Designing a minibinder for a DUF3168 domain-containing protein

The binder covers a stretch of β-strands and their flanking loops on a DUF3168 domain-containing protein from Hyphomicrobiales. This surface offers an exposed strand edge, aromatic side chains and scattered charges.

Target sequence: MTAASADLQKAMFAALTGNAALVALMGGARIFDRAPTDAAFPFVTFGRTSVFDWSTSTEDGLEHLVTLHVWSKAKGRKEAFAVLDAVRAALGTPLSLDDQHLVNFRFEFSEVTFDDDISVHHGLLRLRAVTESAV

Starting minibinder, 83 residues: QKPISAENRAKIAALRAQLAELDRGQAELAARYDEPIPASSSSRSDSRGGRVLAYDYAFGDRMEAYTREKLKIRRQIEKLEAA

Predicted structure:
């Protein structure tokens, strides 16, 4: 992971695990890169990130398209939507990066689908971030 | 409260071994997560609205696939335990 992507993911992880409302909703700080085999539902995992050159004439910048996944075994889709909403709220507070300037950070879309094969509701959240090197 | 049959215990043991192997593979992938795929190996920069792809952590799609498959095996175990 590049320094910019690692800085962004660290800040996102801290915001999510430090958010009392989200943690209470999930019954724990269940945000993972790799979910434990015995992970309790619901939980959140980091997904694919695609990084594009976003440099200007004066600054070297990167655009990050970040994906998060929500996994819920509730009978209906309300839990998955509630977790997605809580994730958006937790990430709505300005993130503080260590070595990068966070120029832009916004919600793109979310959706919930039911995965029949595994009987879970799967939430998807896509976010857009722009970072610039601090030097 | 009926004990799990010897046949179902054997099936559960096999599924737990598969689950452990998937988790090992996912852990190995996670250890490489900070090694980006070069843009040339991604080959889809034009299809992404003309933006120049610098890095693609496509490993995240593979991580999600591992998570889903592990959940599938967990469900199979749950069914055998309830039988």
């Amino acid at each position: 992971m590049t320094a910019a992507s690692a800085d962004l993911q660290k800040a996102m992880f801290a915001a999510l695990t430090g958010n009392a409302a989200l943690v209470a909703l999930m019954g724990g700080a269940r945000i993972f890169d790799r979910a434990p085999t015995d992970a309790a539902f619901p939980f959140v995992t980091f997904g694919r990130t695609s990084v594009f050159d976003w440099s200007t004439s004066t600054e070297d910048g990167l655009e990050h398209l970040v994906t998060l996944h929500v996994w819920s075994k509730a009978k209906g889709r309300k839990e998955a939507f509630a977790v997605l909403d809580a994730v958006r709220a937790a990430l709505g507070t300005p993130l503080s990066l260590d070595d990068q300037h966070l120029v832009n950070f916004r919600f793109e879309f979310s959706e919930v689908t039911f995965d029949d094969d595994i009987s879970v509701h799967h939430g998807l959240l896509r976010l857009r971030a722009v970072t610039e090197s601090a030097v | 409260q009926k004990p799990i049959s010897a046949e179902n215990r054997a099936k559960i043991a096999a599924l737990r071994a598969q689950l452990a192997e998937l988790d090992r593979g996912q852990a190995e992938l996670a250890a490489r997560y900070d090694e980006p795929i070069p843009a040339s190996s991604s080959s889809r920069s034009d299809s992404r609205g003309g933006r120049v792809l610098a890095y693609d952590y496509a490993f995240g799609d593979r991580m999600e696939a591992y998570t889903r498959e592990k959940l599938k095996i967990r469900r199979q175990i749950e069914k055998l335990e309830a039988a």

Every structure and outcome here is computed, and none comes from a binding experiment. Each candidate is made from, and compared with, the parent sequence, meaning the best design so far.

1. L19F, D23K and Q26L alter helix 1, where Leu19 and Asp23 touch target Thr37, Asp23 forms a salt bridge with target Arg34, and Gln26 lies against that arginine. The candidate is a far poorer predicted binder. No reliable placement emerges, plausibly because lysine repels the arginine or phenylalanine crowds the threonine.

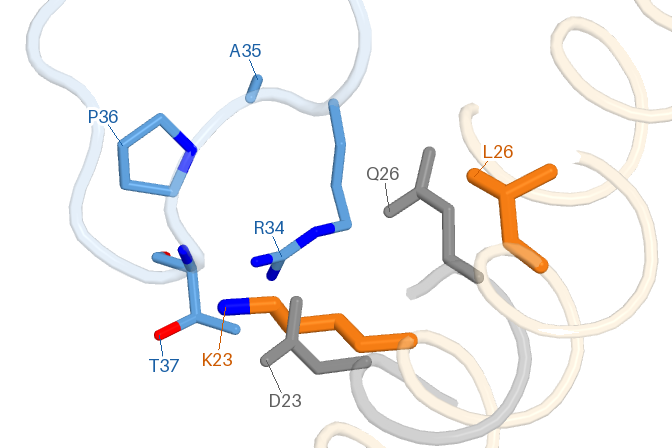
D23K and Q26L, overlaid on the parent's pose near target Arg34 to Thr37, with old side chains gray, new ones orange and target residues blue. In every panel, a dashed line is a polar contact in that particular model; some don't hold up in repeat predictions, and the text doesn't count them.

2. R48Y replaces a binder loop arginine with no steady partner, and M63E a methionine resting on target Arg34. The pair is predicted to diminish binding. Tyr48 reaches target Phe52, and Glu63 stays against target Arg34, which loses its salt bridge to binder Asp23. The added acid may disturb that pairing.

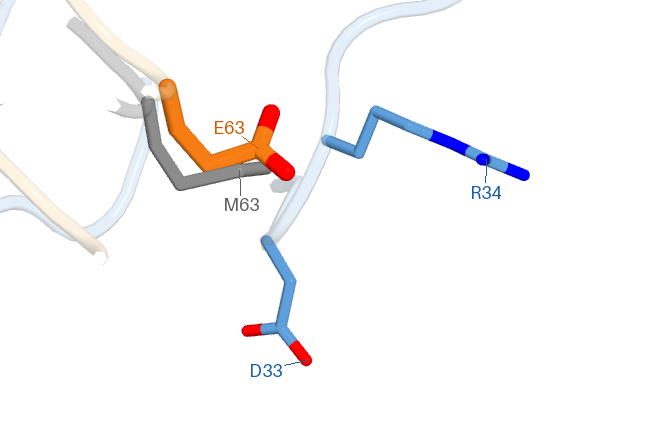
M63E beside target Asp33 and Arg34.

3. L19F again changes the leucine on target Thr37, while G60A changes a helix 2 glycine that grazes target Gly47 and Arg48. This candidate comes out far behind in the prediction and finds no dependable pose. Suspicion falls on L19F, shared with candidate 1, although it is never tested alone.

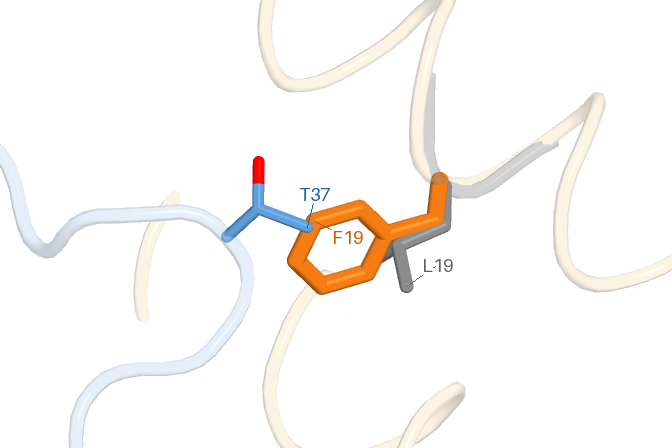
L19F next to target Thr37.

4. Q26N shortens a side chain on target Arg34, and V52S replaces a loop valine whose backbone bonds to that of target Asp53. Predicted binding is about unchanged. Asn26 keeps its contact, while Ser52 trades the backbone bond for packing against target Ser50 and Phe52, perhaps an even exchange.

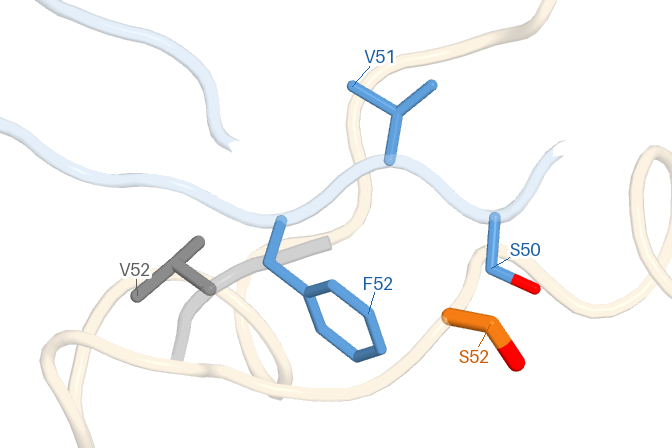
V52S near target Ser50, Val51 and Phe52, with the old binder overlaid on the new pose.

5. D34P and V52R change loop residues that bond to the backbones of target Met1 and Asp53, respectively, and G60D puts an acid where glycine skims target Gly47 and Arg48. The edits are predicted to diminish binding greatly. Pro34 keeps its bond, Arg52 loses its own, and the binder shifts. Asp60 meets target Arg48, whose salt bridge to binder Asp61 disappears. Disruption along the strand edge is a likely cause.

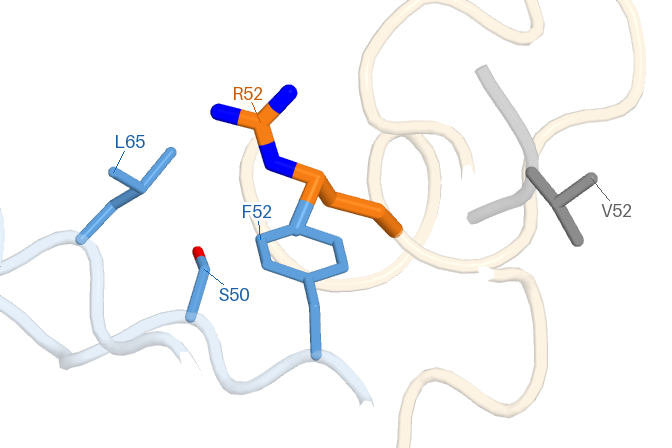
V52R with target Ser50, Phe52 and Leu65, the old binder overlaid on the new pose.

6. V52P and A54L change residues whose backbones pair with target Asp53 and Val51, and R75Y changes a helix 2 arginine against target Ile118 and Ser119. The result is a better predicted binder and becomes the parent sequence. The backbone bonds persist, while Pro52 packs against target Asp53 and Leu54 against target Phe52 and Asp53. Tyr75 keeps the arginine's packing without its hydrogen bond, and binder Arg44 bonds to target Ser50. A stiffer loop and more buried surface may both help.

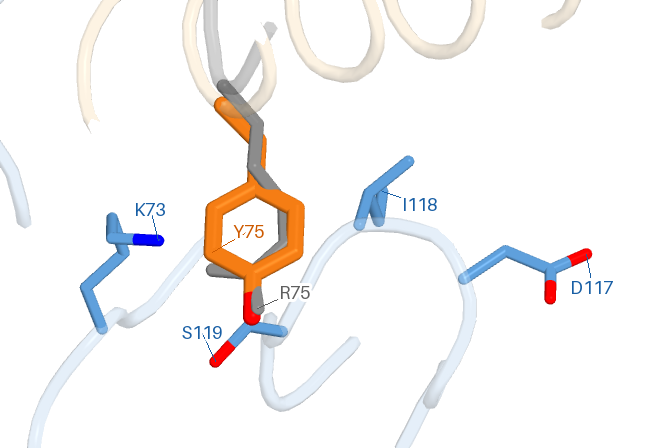
R75Y among target Lys73, Asp117, Ile118 and Ser119.

7. D23E lengthens the acid bonded to target Arg34 and Thr37, R51L replaces a loop arginine on target Asp53 and Trp54, and E64W replaces a helix 2 glutamate on target His69 and Trp71. The candidate comes out behind in the prediction. Glu23 keeps its bonds and Trp64 adds target His122, but Leu51 retains only target Trp54. The loop's loss may outweigh the gain, or tryptophan may fit poorly.

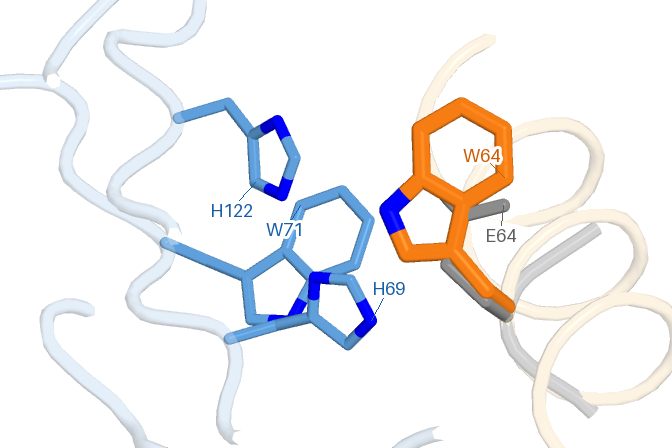
E64W with target His69, Trp71 and His122.

8. R44E reverses a loop charge that touches target Ser50 and Phe52, near target Arg48 and Arg126. Y75F removes the hydroxyl from the ring on target Ile118 and Ser119. The prediction stays about level. Glu44 gains a salt bridge to target Arg126 but loses the hydrogen bond to the serine, possibly cancelling out. Phe75 packs as before, suggesting the hydroxyl is dispensable.

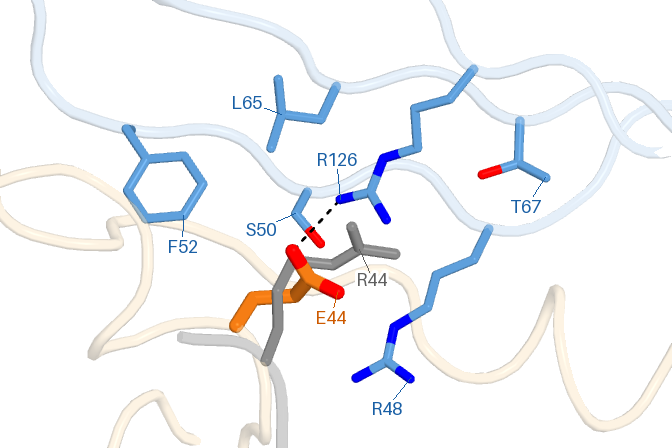
R44E near target Arg48, Ser50 and Arg126.

9. A27E changes an alanine against target Arg34, R44M the arginine bonded to target Ser50, and P52A the proline on target Asp53. Predicted binding hardly moves, and the parent sequence stays. Glu27 forms a salt bridge with target Arg34, Met44 only packs on the serine, and Ala52 keeps just the backbone bond. Gains and losses may balance.

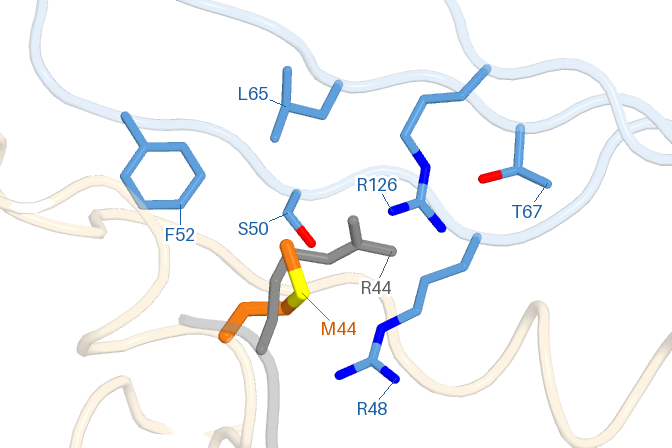
R44M near target Ser50, Phe52 and Arg126.

10. L54F enlarges the strand leucine on target Phe52 and Asp53, T67M replaces a helix 2 threonine on target Phe43 and Trp71, and Y75Q removes the ring on target Ile118 and Ser119. This is a poorer predicted binder. Met67 adds target Ala35, but Phe54 turns to target Thr2 and Gln75 leaves the serine. Lost packing at binder positions 54 and 75 could be responsible.

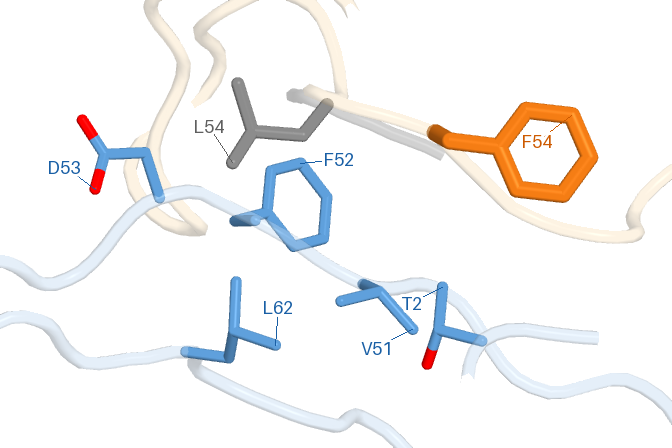
L54F with target Thr2, Val51, Phe52 and Asp53.

11. L19G removes the side chain on target Thr37, Q26R places a positive charge by target Arg34, and A58M enlarges an alanine that brushes target Arg48. The candidate falls far behind in the prediction. Gly19 and Met58 lack steady partners, Arg26 bonds to the backbone of target Ala35, and binder Asp23 loses its salt bridge. Glycine may loosen helix 1 while the arginines repel each other.

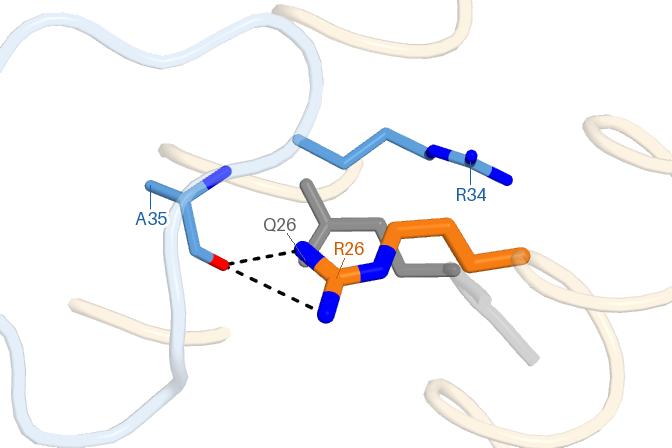
Q26R beside target Arg34 and Ala35.

12. A30Y replaces a helix 1 alanine with no steady contact, and Y33W a loop tyrosine on target Met1. Together they are predicted to boost binding, and both enter the parent sequence. Tyr30 hydrogen-bonds to target Asp33 and lies against target Arg34, while Trp33 covers target Asp33, Phe46 and Gly47. The rings probably fill underused surface, though their separate contributions are unknown.

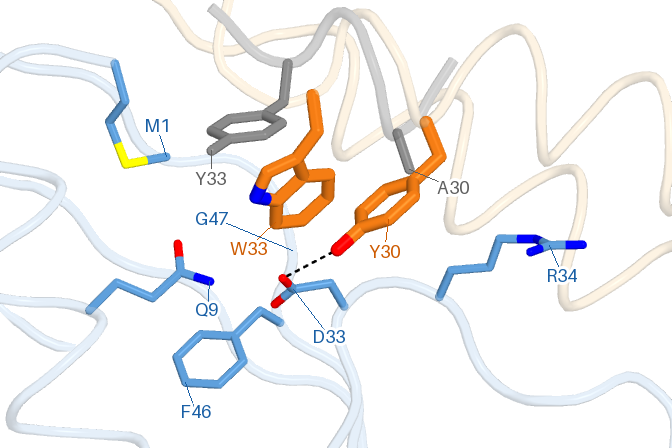
A30Y and Y33W with target Met1, Asp33, Arg34, Phe46 and Gly47.

13. G49R changes a loop glycine without a steady partner, and R68K changes a helix 2 arginine that pairs with target Asp115 and Asp117 and touches target Ile118. The edits are predicted to diminish binding. Arg49 sits near target Arg128, and Lys68 leaves the acids for target Trp71. Either repulsion or the lost salt bridges could explain this.

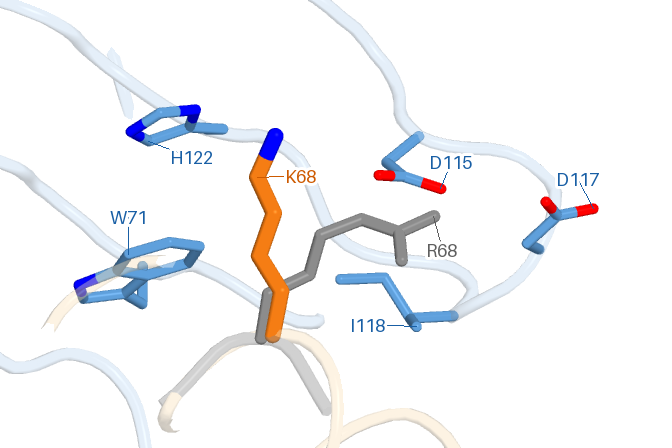
R68K near target Trp71, Asp115 and Asp117.

14. R68K changes the same salt-bridging arginine, now with Q18R and E69A at helix positions that make no lasting target contact. The candidate roughly ties with the parent sequence in the prediction. Lys68 again rests on target Trp71, and the others remain unengaged, so those salt bridges appear to matter little.

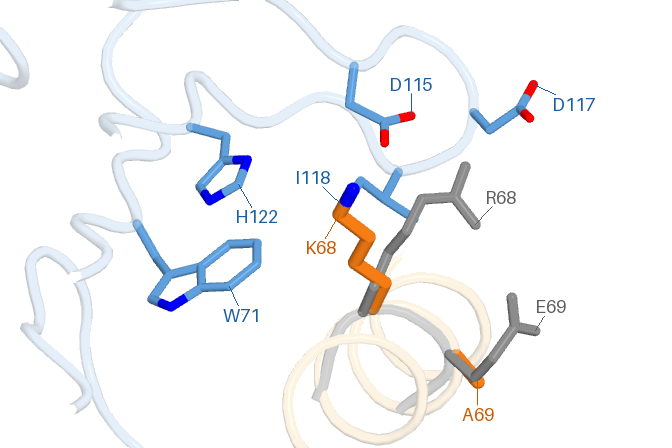
R68K and E69A with target Trp71, Asp115, Asp117 and Ile118.

15. S47Q, at a loop serine that grazes target Phe52, accompanies R68K at the arginine facing the target's aspartates. Predicted binding is essentially the same, and neither edit is kept. Gln47 still only grazes, and Lys68 meets target Trp71. The lysine again seems tolerated.

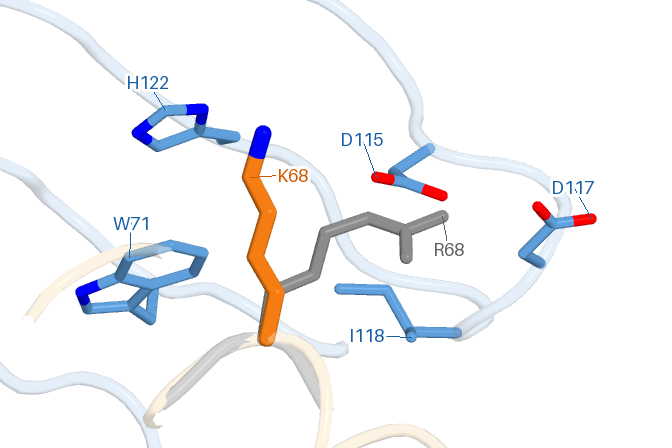
R68K beside target Trp71, Ile118 and His122.

16. A17V and G49R change residues without steady contacts, and R68K once more replaces the partner of target Asp115 and Asp117. The candidate is a poorer predicted binder. Val17 stays free and Lys68 behaves as before. Arg49 reaches target Trp54 and pairs with target Glu63, yet lies near target Arg128. Candidates 13 to 16 together implicate G49R, perhaps through repulsion or lost glycine flexibility.

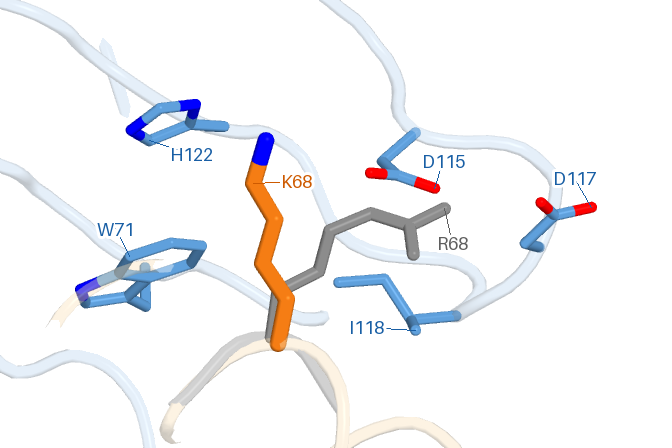
R68K among target Trp71, Asp115, Asp117 and His122.

17. S45N changes a serine skimming target Phe52, and P52W the proline on target Asp53. R48N replaces a binder arginine that now lies on target Phe52 and Leu65 and pairs with target Glu63 and Glu108. The candidate comes out behind in the prediction. Neither asparagine holds a contact, and Trp52 keeps only the backbone bond. Losing the arginine's network is a plausible cause.

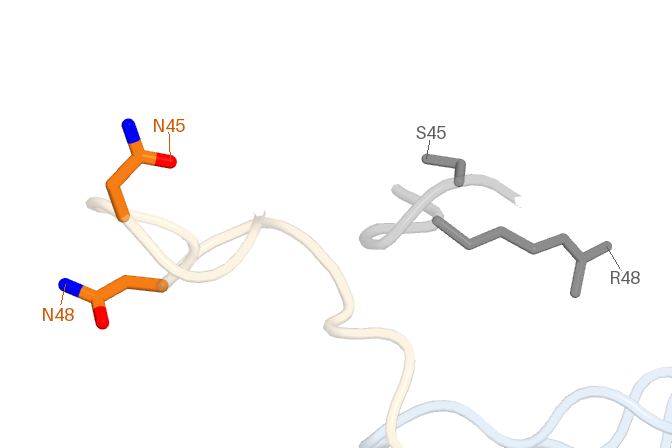
R48N and S45N, with the old binder overlaid on the new pose.

The best predicted binder is candidate 12, which carries A30Y, Y33W, V52P, A54L and R75Y: QKPISAENRAKIAALRAQLAELDRGQAELYARWDEPIPASSSSRSDSRGGRPLLYDYAFGDRMEAYTREKLKIRYQIEKLEAA

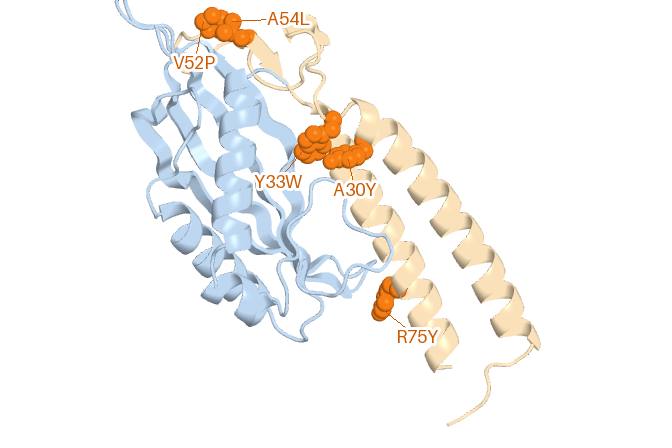
The final complex, with the target pale blue, the binder pale orange and side chains that differ from the start as orange spheres.

The predictions favor a binder whose residues 52 to 57 pair along the backbone of target Thr49 to Asp53, with a compact residue at 52 and leucine at 54. They also favor large aromatics at binder positions 30 and 33, around target Asp33, and tyrosine or phenylalanine at 75, against target Ile118. These preferences come from grouped edits.

In the modelled interface, binder Asp23 pairs with target Arg34, binder Asp56 and Asp61 with target Arg48, and binder Arg48 with target Glu63 and Glu108. Binder Thr67 and Leu71 cover target Phe43 and Trp71. The predictions favor keeping binder Leu19, Gly49 and Gly60, and avoiding new positive charges near target Arg34 or Arg128. An added salt bridge is no assurance of better predicted binding.